# Substitutions in an antibody Fv against a bacterial ferric uptake regulation protein

Target, the ferric uptake regulation protein: MESQNVKDTVRQIFTEYLNTNGHRKTPERYAILDTIYSIDGHFDIDTLYSLMADQENFRVSRATLYNTIILLINARLIIKHQFGNSSQYEKSYNRDTHHHQICTQCGQVIEFQNEELQHAIENTKLSRFNLTHYSLYMYGLCSKCDRANKRKKKNNNHKKEK

Starting Fv, numbered sequentially along each chain: VH: EVQLVESGGGLVQPGGSLRLSCAASGFTVDDNAVHWVRQAPGKGLEWVASIGAFFGLTYYADSVKGRFTISADTSKNTAYLQMNSLRAEDTAVYYCARERDDTLDYWGQGTLVTVSS VL: DIQMTQSPSSLSASVGDRVTITCRASQRVFNDNLFAWYQQKPGKAPKLLIYSASSLESGVPSRFSGSRSGTDFTLTISSLQPEDFATYYCQQRDDSMVLTFGQGTKVEIK

A model of the two together, with the target as the first chain:
């Protein structure tokens, strides 16, 4: 119920955006929107293409995906994240804050919440600027990769001592 | 209100180079994909290249890959087609066109490129 | 690449005639949004007539219509007018960003 209510709302928002900006309302664009709003978390264009291609009676080209992604970003219905060298996307309706920690070795992405950090960022004075959203990316090593690196050092030190 | 004006066409020898310009008004080249489409005298339309708005990605017909380069300058609201190693079969009227909603809805008047000895 | 074969390459017709132009794709195309029809008069740039296979562009007269059956796309002019004598091109985009035009159909006065 809430998921379908969100999908109905974002369809209405997208329709208003398309009308206001003189864009055509095509079944492909709404199919892409519906698919995106069924994805939990982040996705890239190749993942979205594969999900759409599994629909036997409804095929969407890469050109249509790229063009629709542009419209959805401009309509503020998805956001683009730059996770290192990887560009990924995420639905943005009903999401207030985007804090991410990224392992530079394995590429693991974990969302986190921190109210003190959020308040500090939102209370920052910005000159002649209306803040609409932000994303935070912290880079480092996850515990698994950090422990693996420490094991490598310990084993290498034993070899040298021998 | 939407207009595209091509320029830079002319006579060039085989193996030579030429740069075409497409000056846009009524829209911005960084918000829309821009295409080059050519038409040899008495022949049909042939798509040549495009530059996309969002990623700045460029695409080329096999017949021009490695010889032509499409680019854009947002400060001048202009797209360019750099044509190198020109051949007789590149002789055509070159149109620039805006892509909106998966179609080419506005076209310029075209500029003639003649590749001849 | 998808090849687009238009037929006929030319036709002669009188004002008031019903005219049908067919464009055949070499393989099953994606959804209809990638298919369009353009009109070109001598010395002029092409003009978009039909998008998404069957939808009329703004300002295009209702005598123009488009349809699809499998890999066959059809442009119909229900009652030919003097201003409709032109060359017509179909256009499709395949899974790549590449556009492909048909060879064109010249509609001439009889």
């Amino acid at each position: 119920m809430e998921s379908q209510n969100v999908k109905d709302t974002v369809r209405q928002i997208f329709t208003e955006y398309l009308n206001t900006n003189g864009h055509r309302k095509t079944p492909e664009r709404y199919a892409i929107l519906d698919t995106i709003y069924s994805i939990d978390g982040h996705f890239d264009i190749d993942t979205l293409y594969s999900l759409m291609a599994d629909q036997e009676n409804f095929r969407v080209s890469r050109a249509t995906l790229y063009n629709t992604i542009i419209l959805l970003i401009n309509a503020r219905l998805i956001i683009k994240h730059q996770f290192g060298n990887s560009s990924q996307y995420e639905k943005s309706y009903n999401r207030d804050t985007h804090h991410h920690q990224i392992c530079t070795q394995c590429g693991q992405v974990i969302e986190f919440q921190n109210e003190e950090l959020q308040h500090a960022i939102e209370n920052t004075k910005l000159s002649r600027f209306n803040l609409t959203h932000y994303s935070l990316y912290m880079y480092g090593l996850c515990s698994k990769c950090d422990r693996a690196n420490k094991r490598k050092k310990k084993n290498n030190n034993h070899k040298k001592e021998k | 209100e939407v207009q595209l004006v091509e320029s830079g066409g002319g006579l060039v020898q085989p193996g030579g180079s030429l740069r075409l310009s497409c000056a846009a008004s009524g829209f911005t080249v960084d918000d829309n994909a821009v295409h080059w489409v050519r038409q040899a005298p008495g022949k049909g339309l042939e798509w040549v290249a495009s530059i996309g708005a969002f990623f700045g990605l460029t695409y080329y017909a096999d017949s021009v890959k490695g010889r032509f380069t499409i680019s854009a300058d947002t400060s001048k609201n202009t797209a360019y087609l750099q044509m190198n190693s020109l051949r007789a079969e590149d002789t055509a009227v070159y149109y620039c066109a805006r892509e909106r909603d998966d179609t080419l809805d506005y076209w310029g008047q075209g500029t003639l490129v003649t590749v001849s000895s | 690449d998808i090849q687009m074969t238009q037929s006929p390459s030319s036709l002669s017709a009188s004002v008031g005639d019903r005219v049908t132009i067919t464009c055949r794709a070499s393989q099953r195309v994606f959804n209809d949004n990638l298919f369009a029809w353009y009109q070109q008069k001598p010395g002029k740039a092409p003009k978009l007539l039909i998008y998404s296979a069957s939808s009329l562009e703004s300002g295009v007269p209702s005598r123009f219509s488009g349809s699809r059956s499998g890999t066959d796309f059809t442009l119909t002019i229900s009652s030919l007018q003097p201003e409709d004598f032109a060359t017509y091109y179909c256009q499709q985009r395949d899974d790549s960003m590449v556009l492909t035009f048909g060879q064109g159909t010249k509609v001439e006065i009889k």

All structures and outcomes here were computed rather than measured, with each effect judged by comparing predicted interfaces.

## VH F55Q

In CDR-H2, VH F55 packed against target I45 and Y66. The glutamine mutant scored above the starting design and became the incumbent. VH Q55 made no lasting contact, but the neighboring VH F54 picked up both target residues, so the gain may have come from letting that ring settle onto the hydrophobic patch.

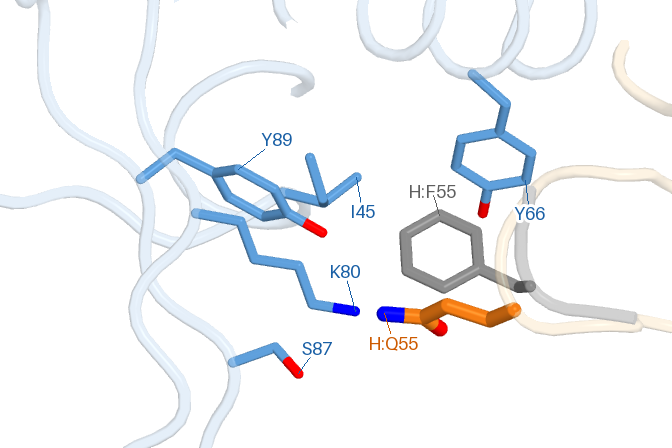
VH F55Q near target I45, Y66 and Y89, with the old side chain gray, the new one orange and target residues blue. Here and below, any dashes link polar atoms that lie close in one sampled model; the description keeps to bonds found in a majority of the models.

## VH F54Y/VL Y51T

VH F54 now lay against target I45, Y66 and I70, while the framework residue VL Y51 rested on target R24. The double mutant greatly underperformed the incumbent in silico and yielded no reliable pose. Either a hydroxyl on the hydrophobic patch or the loss of a ring beside the arginine could have been responsible.

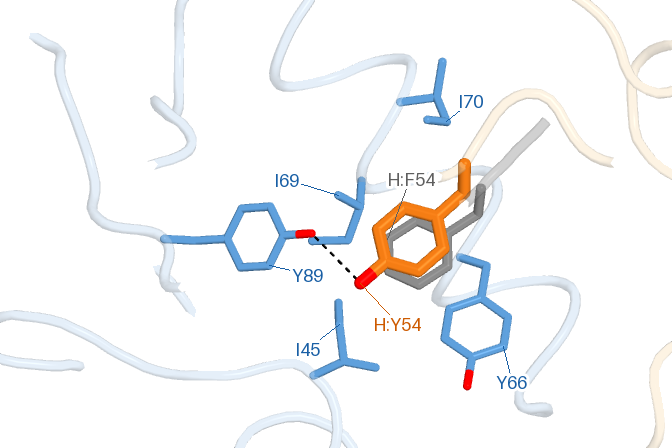
VH F54Y beside target I45, Y66 and I70.

## VL R93E

VL R93, in CDR-L3, leaned on target A63. Reversing its charge was predicted to weaken binding. Glutamate only grazed A63, suggesting that arginine's longer side chain had supplied useful packing.

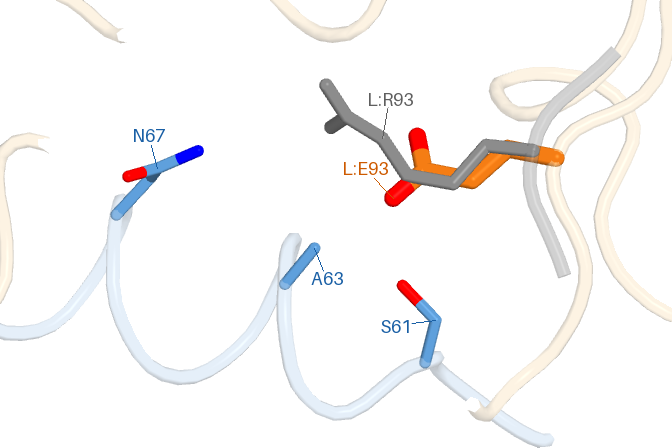
VL R93E near target S61, A63 and N67.

## VH R100E

In CDR-H3, VH R100 hydrogen-bonded to the target's N21 backbone and to H23, against which it also packed. This mutant scored below the incumbent. Glutamate kept a bond to H23, formed a backbone hydrogen bond with target R24 and made a salt bridge with target R29. However, the N21 bond disappeared, and VH D101 lost its hold on H23 and one bond to R24. Despite gains elsewhere, the new acid seemed to compete with its neighbor.

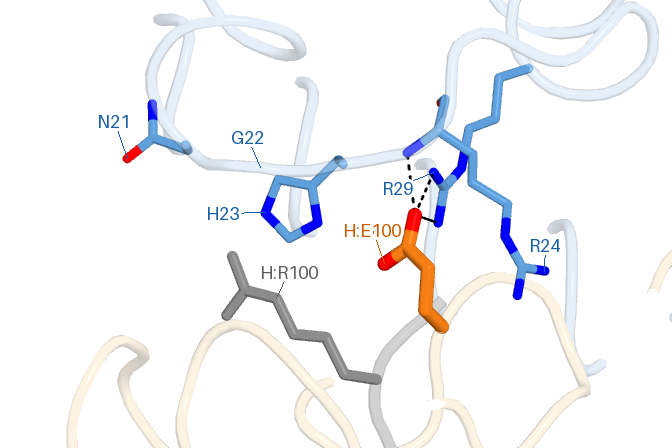
VH R100E with target N21, H23, R24 and R29.

## VH F54V

This substitution shrank the side chain covering target I45, Y66 and I70. The mutant was predicted to bind much more weakly, and no convincing complex emerged. Valine is hydrophobic too, but was probably too short to span the patch.

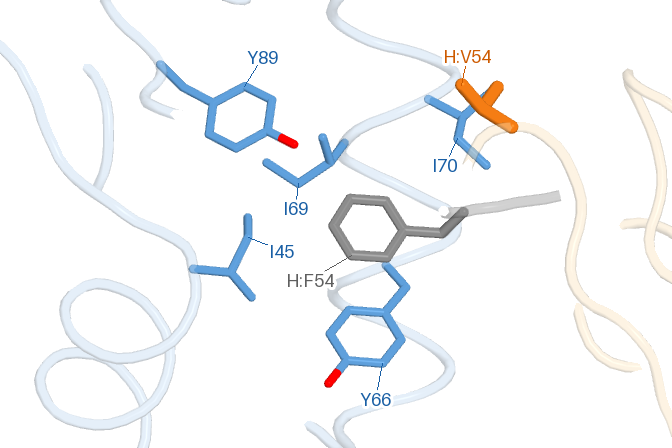
VH F54V, overlaid on the incumbent's pose, near target I45, Y66 and I70.

## VH D102E

VH D102, in CDR-H3, hydrogen-bonded to target N67. The glutamate mutant outperformed the incumbent in silico and replaced it. VH E102 kept that bond, added a salt bridge to target R29 and packed on target A63, T64 and N67, while VL M97 gained contact with target R62 and Y66. One extra methylene apparently brought the charge within reach of the arginine.

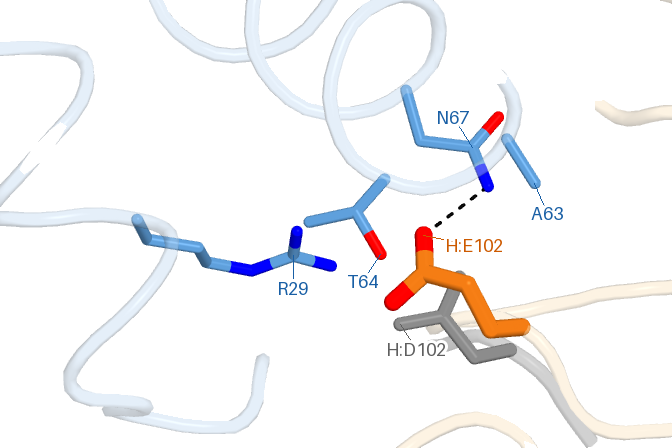
VH D102E among target R29, A63, T64 and N67.

## VL N31S

VL N31, in CDR-L1, hydrogen-bonded to the backbone of target R59. Serine scored level with the incumbent and was not kept. It bonded to target E28 instead, and VL M97 slipped off target Y66. One polar contact seemed to stand in for another.

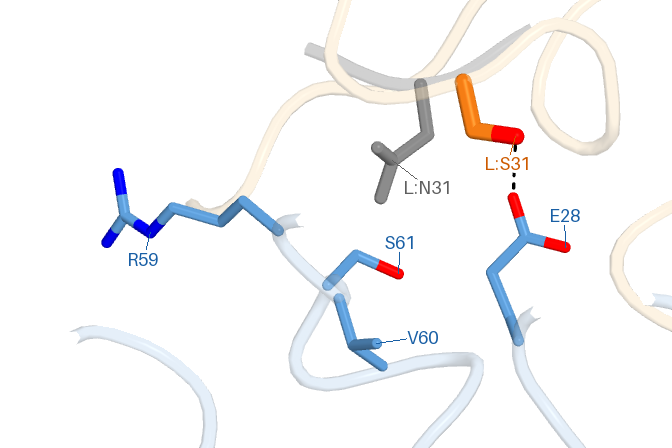
VL N31S near target E28 and R59.

## VL L34Q

Further along CDR-L1, VL L34 packed against target S61. Glutamine left predicted binding essentially unchanged, so leucine stayed. The amide hydrogen-bonded to target S61 and T64, and VL D95 gained a salt bridge to target R62. These bonds may only have repaid the cost of taking polar groups out of water.

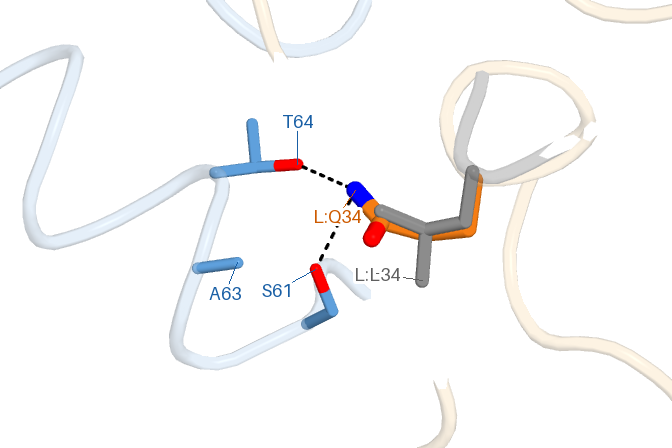
VL L34Q beside target S61 and T64.

## VL D95F

In CDR-L3, VL D95 hydrogen-bonded to target Y49 and the backbone of target R62. The phenylalanine mutant scored far below the incumbent. Its ring lay along target R59, V60 and S61, but that packing apparently could not replace the carboxylate's bonds.

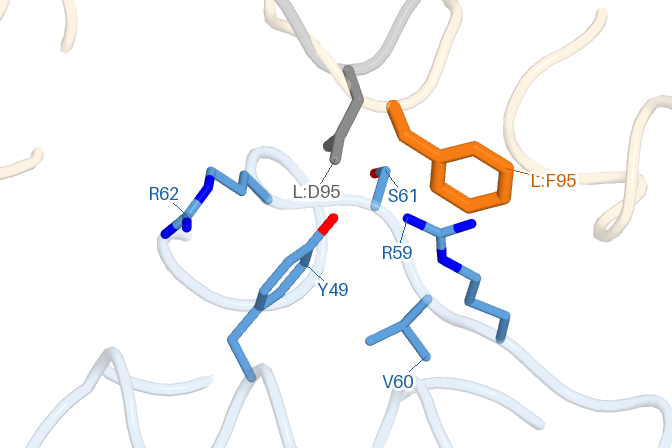
VL D95F with target Y49, R59, V60, S61 and R62.

## VH A33S/Q55Y

VH A33, in CDR-H1, had no persistent target contact, and VH Q55 only brushed target S87 and Y89. Together, the substitutions were predicted to weaken binding sharply. Serine made no steady contact either, while tyrosine packed on target K80 and hydrogen-bonded to it and Y89. VL N33 lost contact with target E28. The ring lay away from the hydrophobic patch, but the contacts did not explain so large a drop.

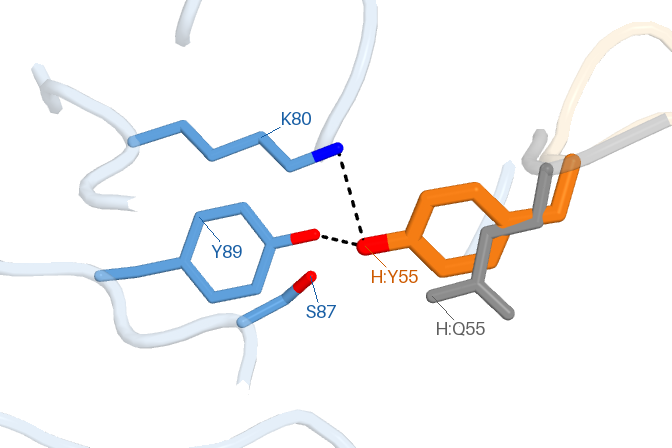
VH Q55Y near target K80, S87 and Y89.

## VH Q55Y/R100E

This mutant replaced both the glutamine skirting target S87 and Y89 and the arginine holding target N21 and H23. It fell far short of the incumbent in silico, with no dependable pose. VH R100E had been unfavorable alone and plausibly contributed, though the tyrosine's share was unknown.

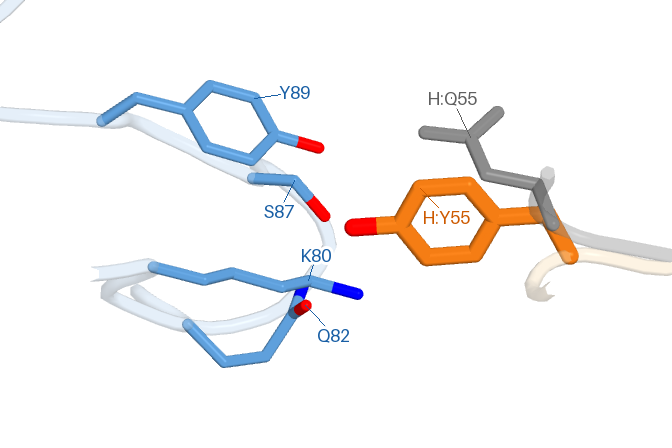
VH Q55Y, overlaid on the incumbent's pose, near target K80, S87 and Y89.

## VH D31Y/Y59R

VH D31, in CDR-H1, lightly touched target I70 and N74, and VH Y59, in CDR-H2, just reached target Y66. The pair of substitutions scored far below the incumbent. With no trustworthy pose to inspect, neither the added bulk nor the altered charge could be singled out.

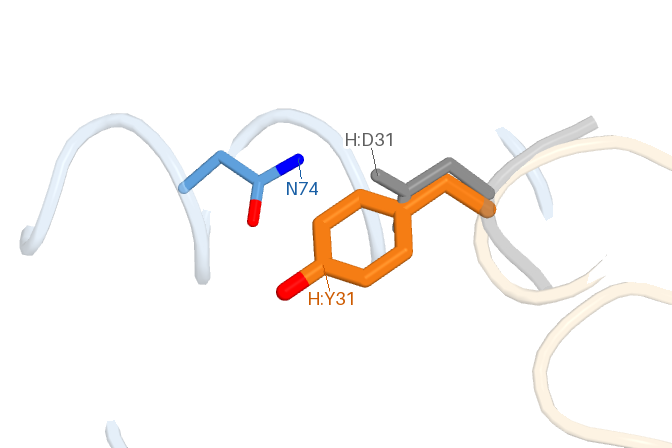
VH D31Y next to target N74.

## VH G52L/Q55Y

VH G52, in CDR-H2, made no stable contact, and VH Q55 still sat at the fringe by target S87 and Y89. This mutant was predicted to bind more tightly and became the incumbent. Leucine packed on target Y66, while tyrosine covered target I45, Y66, I69 and I70 and hydrogen-bonded to the Y66 backbone. VH F54 gave up I45 and Y66 and gained target I73, VH D31 engaged target I70 and N74, and VL N33 left target E28.

Both earlier mutants carrying VH Q55Y had fared badly, so leucine may have helped steer the ring onto the patch. Neither substitution was tested alone, however, and the credit belonged to the pair.

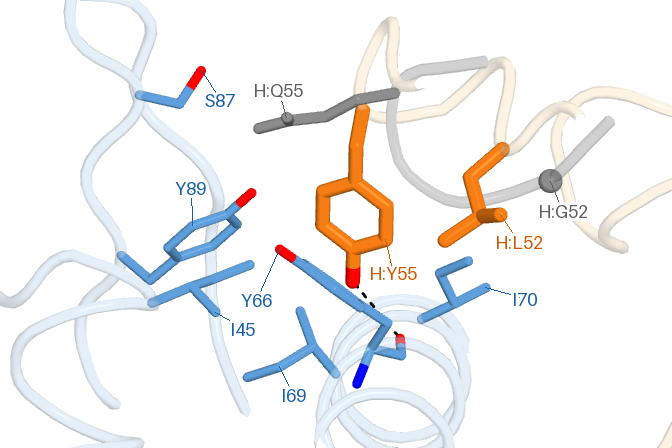
VH G52L/Q55Y with target I45, Y66, I69 and I70.

## VH Y55R

VH Y55 now packed on target I45, Y66, I69 and I70 and bonded to the Y66 backbone. Arginine underperformed it by a wide margin in silico. It kept I45 and Y66 but lost I69, I70 and the hydrogen bond, and VH E102 and VL M97 also shed some packing. A flexible, charged side chain was probably a poor cover for this nonpolar surface.

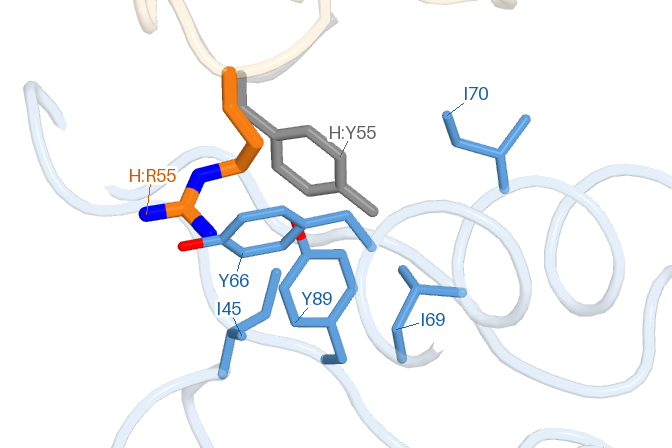
VH Y55R against target I45, Y66, I69 and I70.

## VH D101L

In CDR-H3, VH D101 packed on and hydrogen-bonded to target H23 and R24, and formed salt bridges with target R24 and R29. Much weaker binding was predicted for the leucine mutant. It touched all three residues but made none of the polar bonds, and CDR-L1 rearranged its contacts. This basic site evidently needed charge as well as shape.

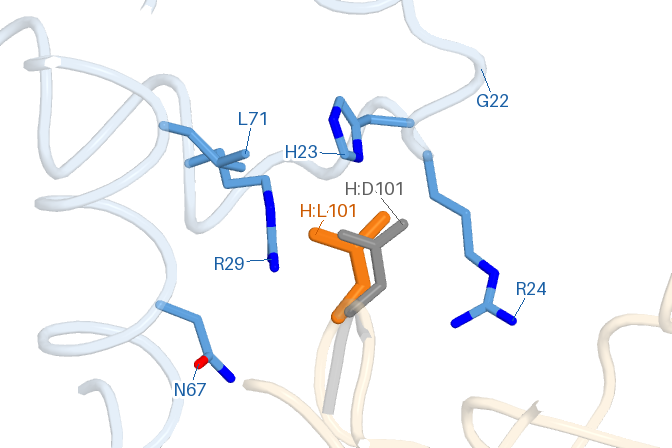
VH D101L among target H23, R24 and R29.

## VH D31N

VH D31 by now packed on target I70 and hydrogen-bonded to target N74. The asparagine mutant scored about the same as the incumbent and was not adopted. It scarcely reached either residue, suggesting that those contacts contributed little.

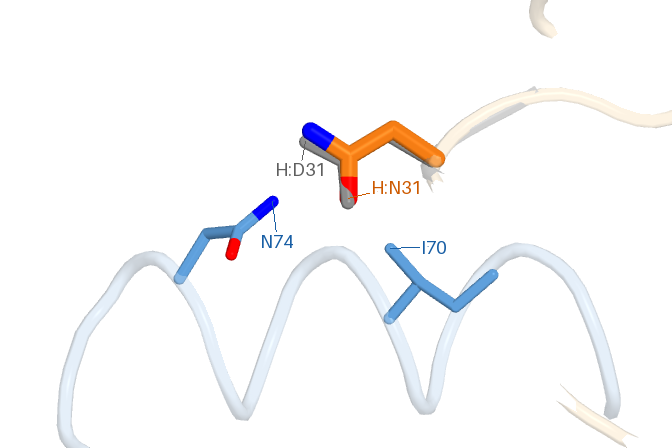
VH D31N near target I70 and N74.

## The final design

The best design overall carried VH G52L/F55Y/D102E, with position 55 having passed through glutamine, and VL was unchanged. It scored far above the starting Fv, and its interface was predicted with confidence.

Final sequence: VH: EVQLVESGGGLVQPGGSLRLSCAASGFTVDDNAVHWVRQAPGKGLEWVASILAFYGLTYYADSVKGRFTISADTSKNTAYLQMNSLRAEDTAVYYCARERDETLDYWGQGTLVTVSS VL: DIQMTQSPSSLSASVGDRVTITCRASQRVFNDNLFAWYQQKPGKAPKLLIYSASSLESGVPSRFSGSRSGTDFTLTISSLQPEDFATYYCQQRDDSMVLTFGQGTKVEIK

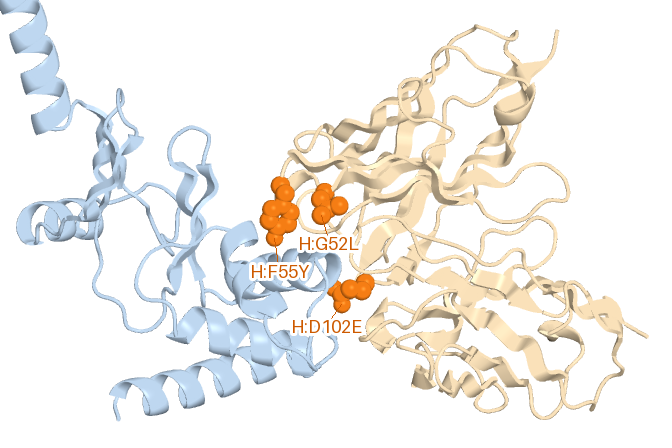
The final complex, with the target pale blue, the binder pale orange and the side chains that differ from the start as orange spheres.

## What the predictions favored against this target

On the target's hydrophobic patch of I45, Y66, I69, I70 and I73, the predictions favored broad nonpolar coverage: phenylalanine at VH 54, and tyrosine at VH 55 together with leucine at VH 52. Valine at VH 54 and arginine at VH 55 were strongly disfavored, as was that tyrosine in the combinations lacking the leucine.

Around target H23, R24 and R29, they favored precisely placed acids: aspartate at VH 101 and glutamate at VH 102, long enough to link target R29 and N67. An additional acid at VH 100 did worse than the arginine that reached target N21.

In VL, they favored aspartate at 95 for target Y49 and arginine at 93 against target A63, whereas VL 31, VL 34 and VH 31 tolerated polar replacements without gain. The clearest change to avoid was trading a hydrogen-bonded acid, at VH 101 or VL 95, for hydrophobic bulk.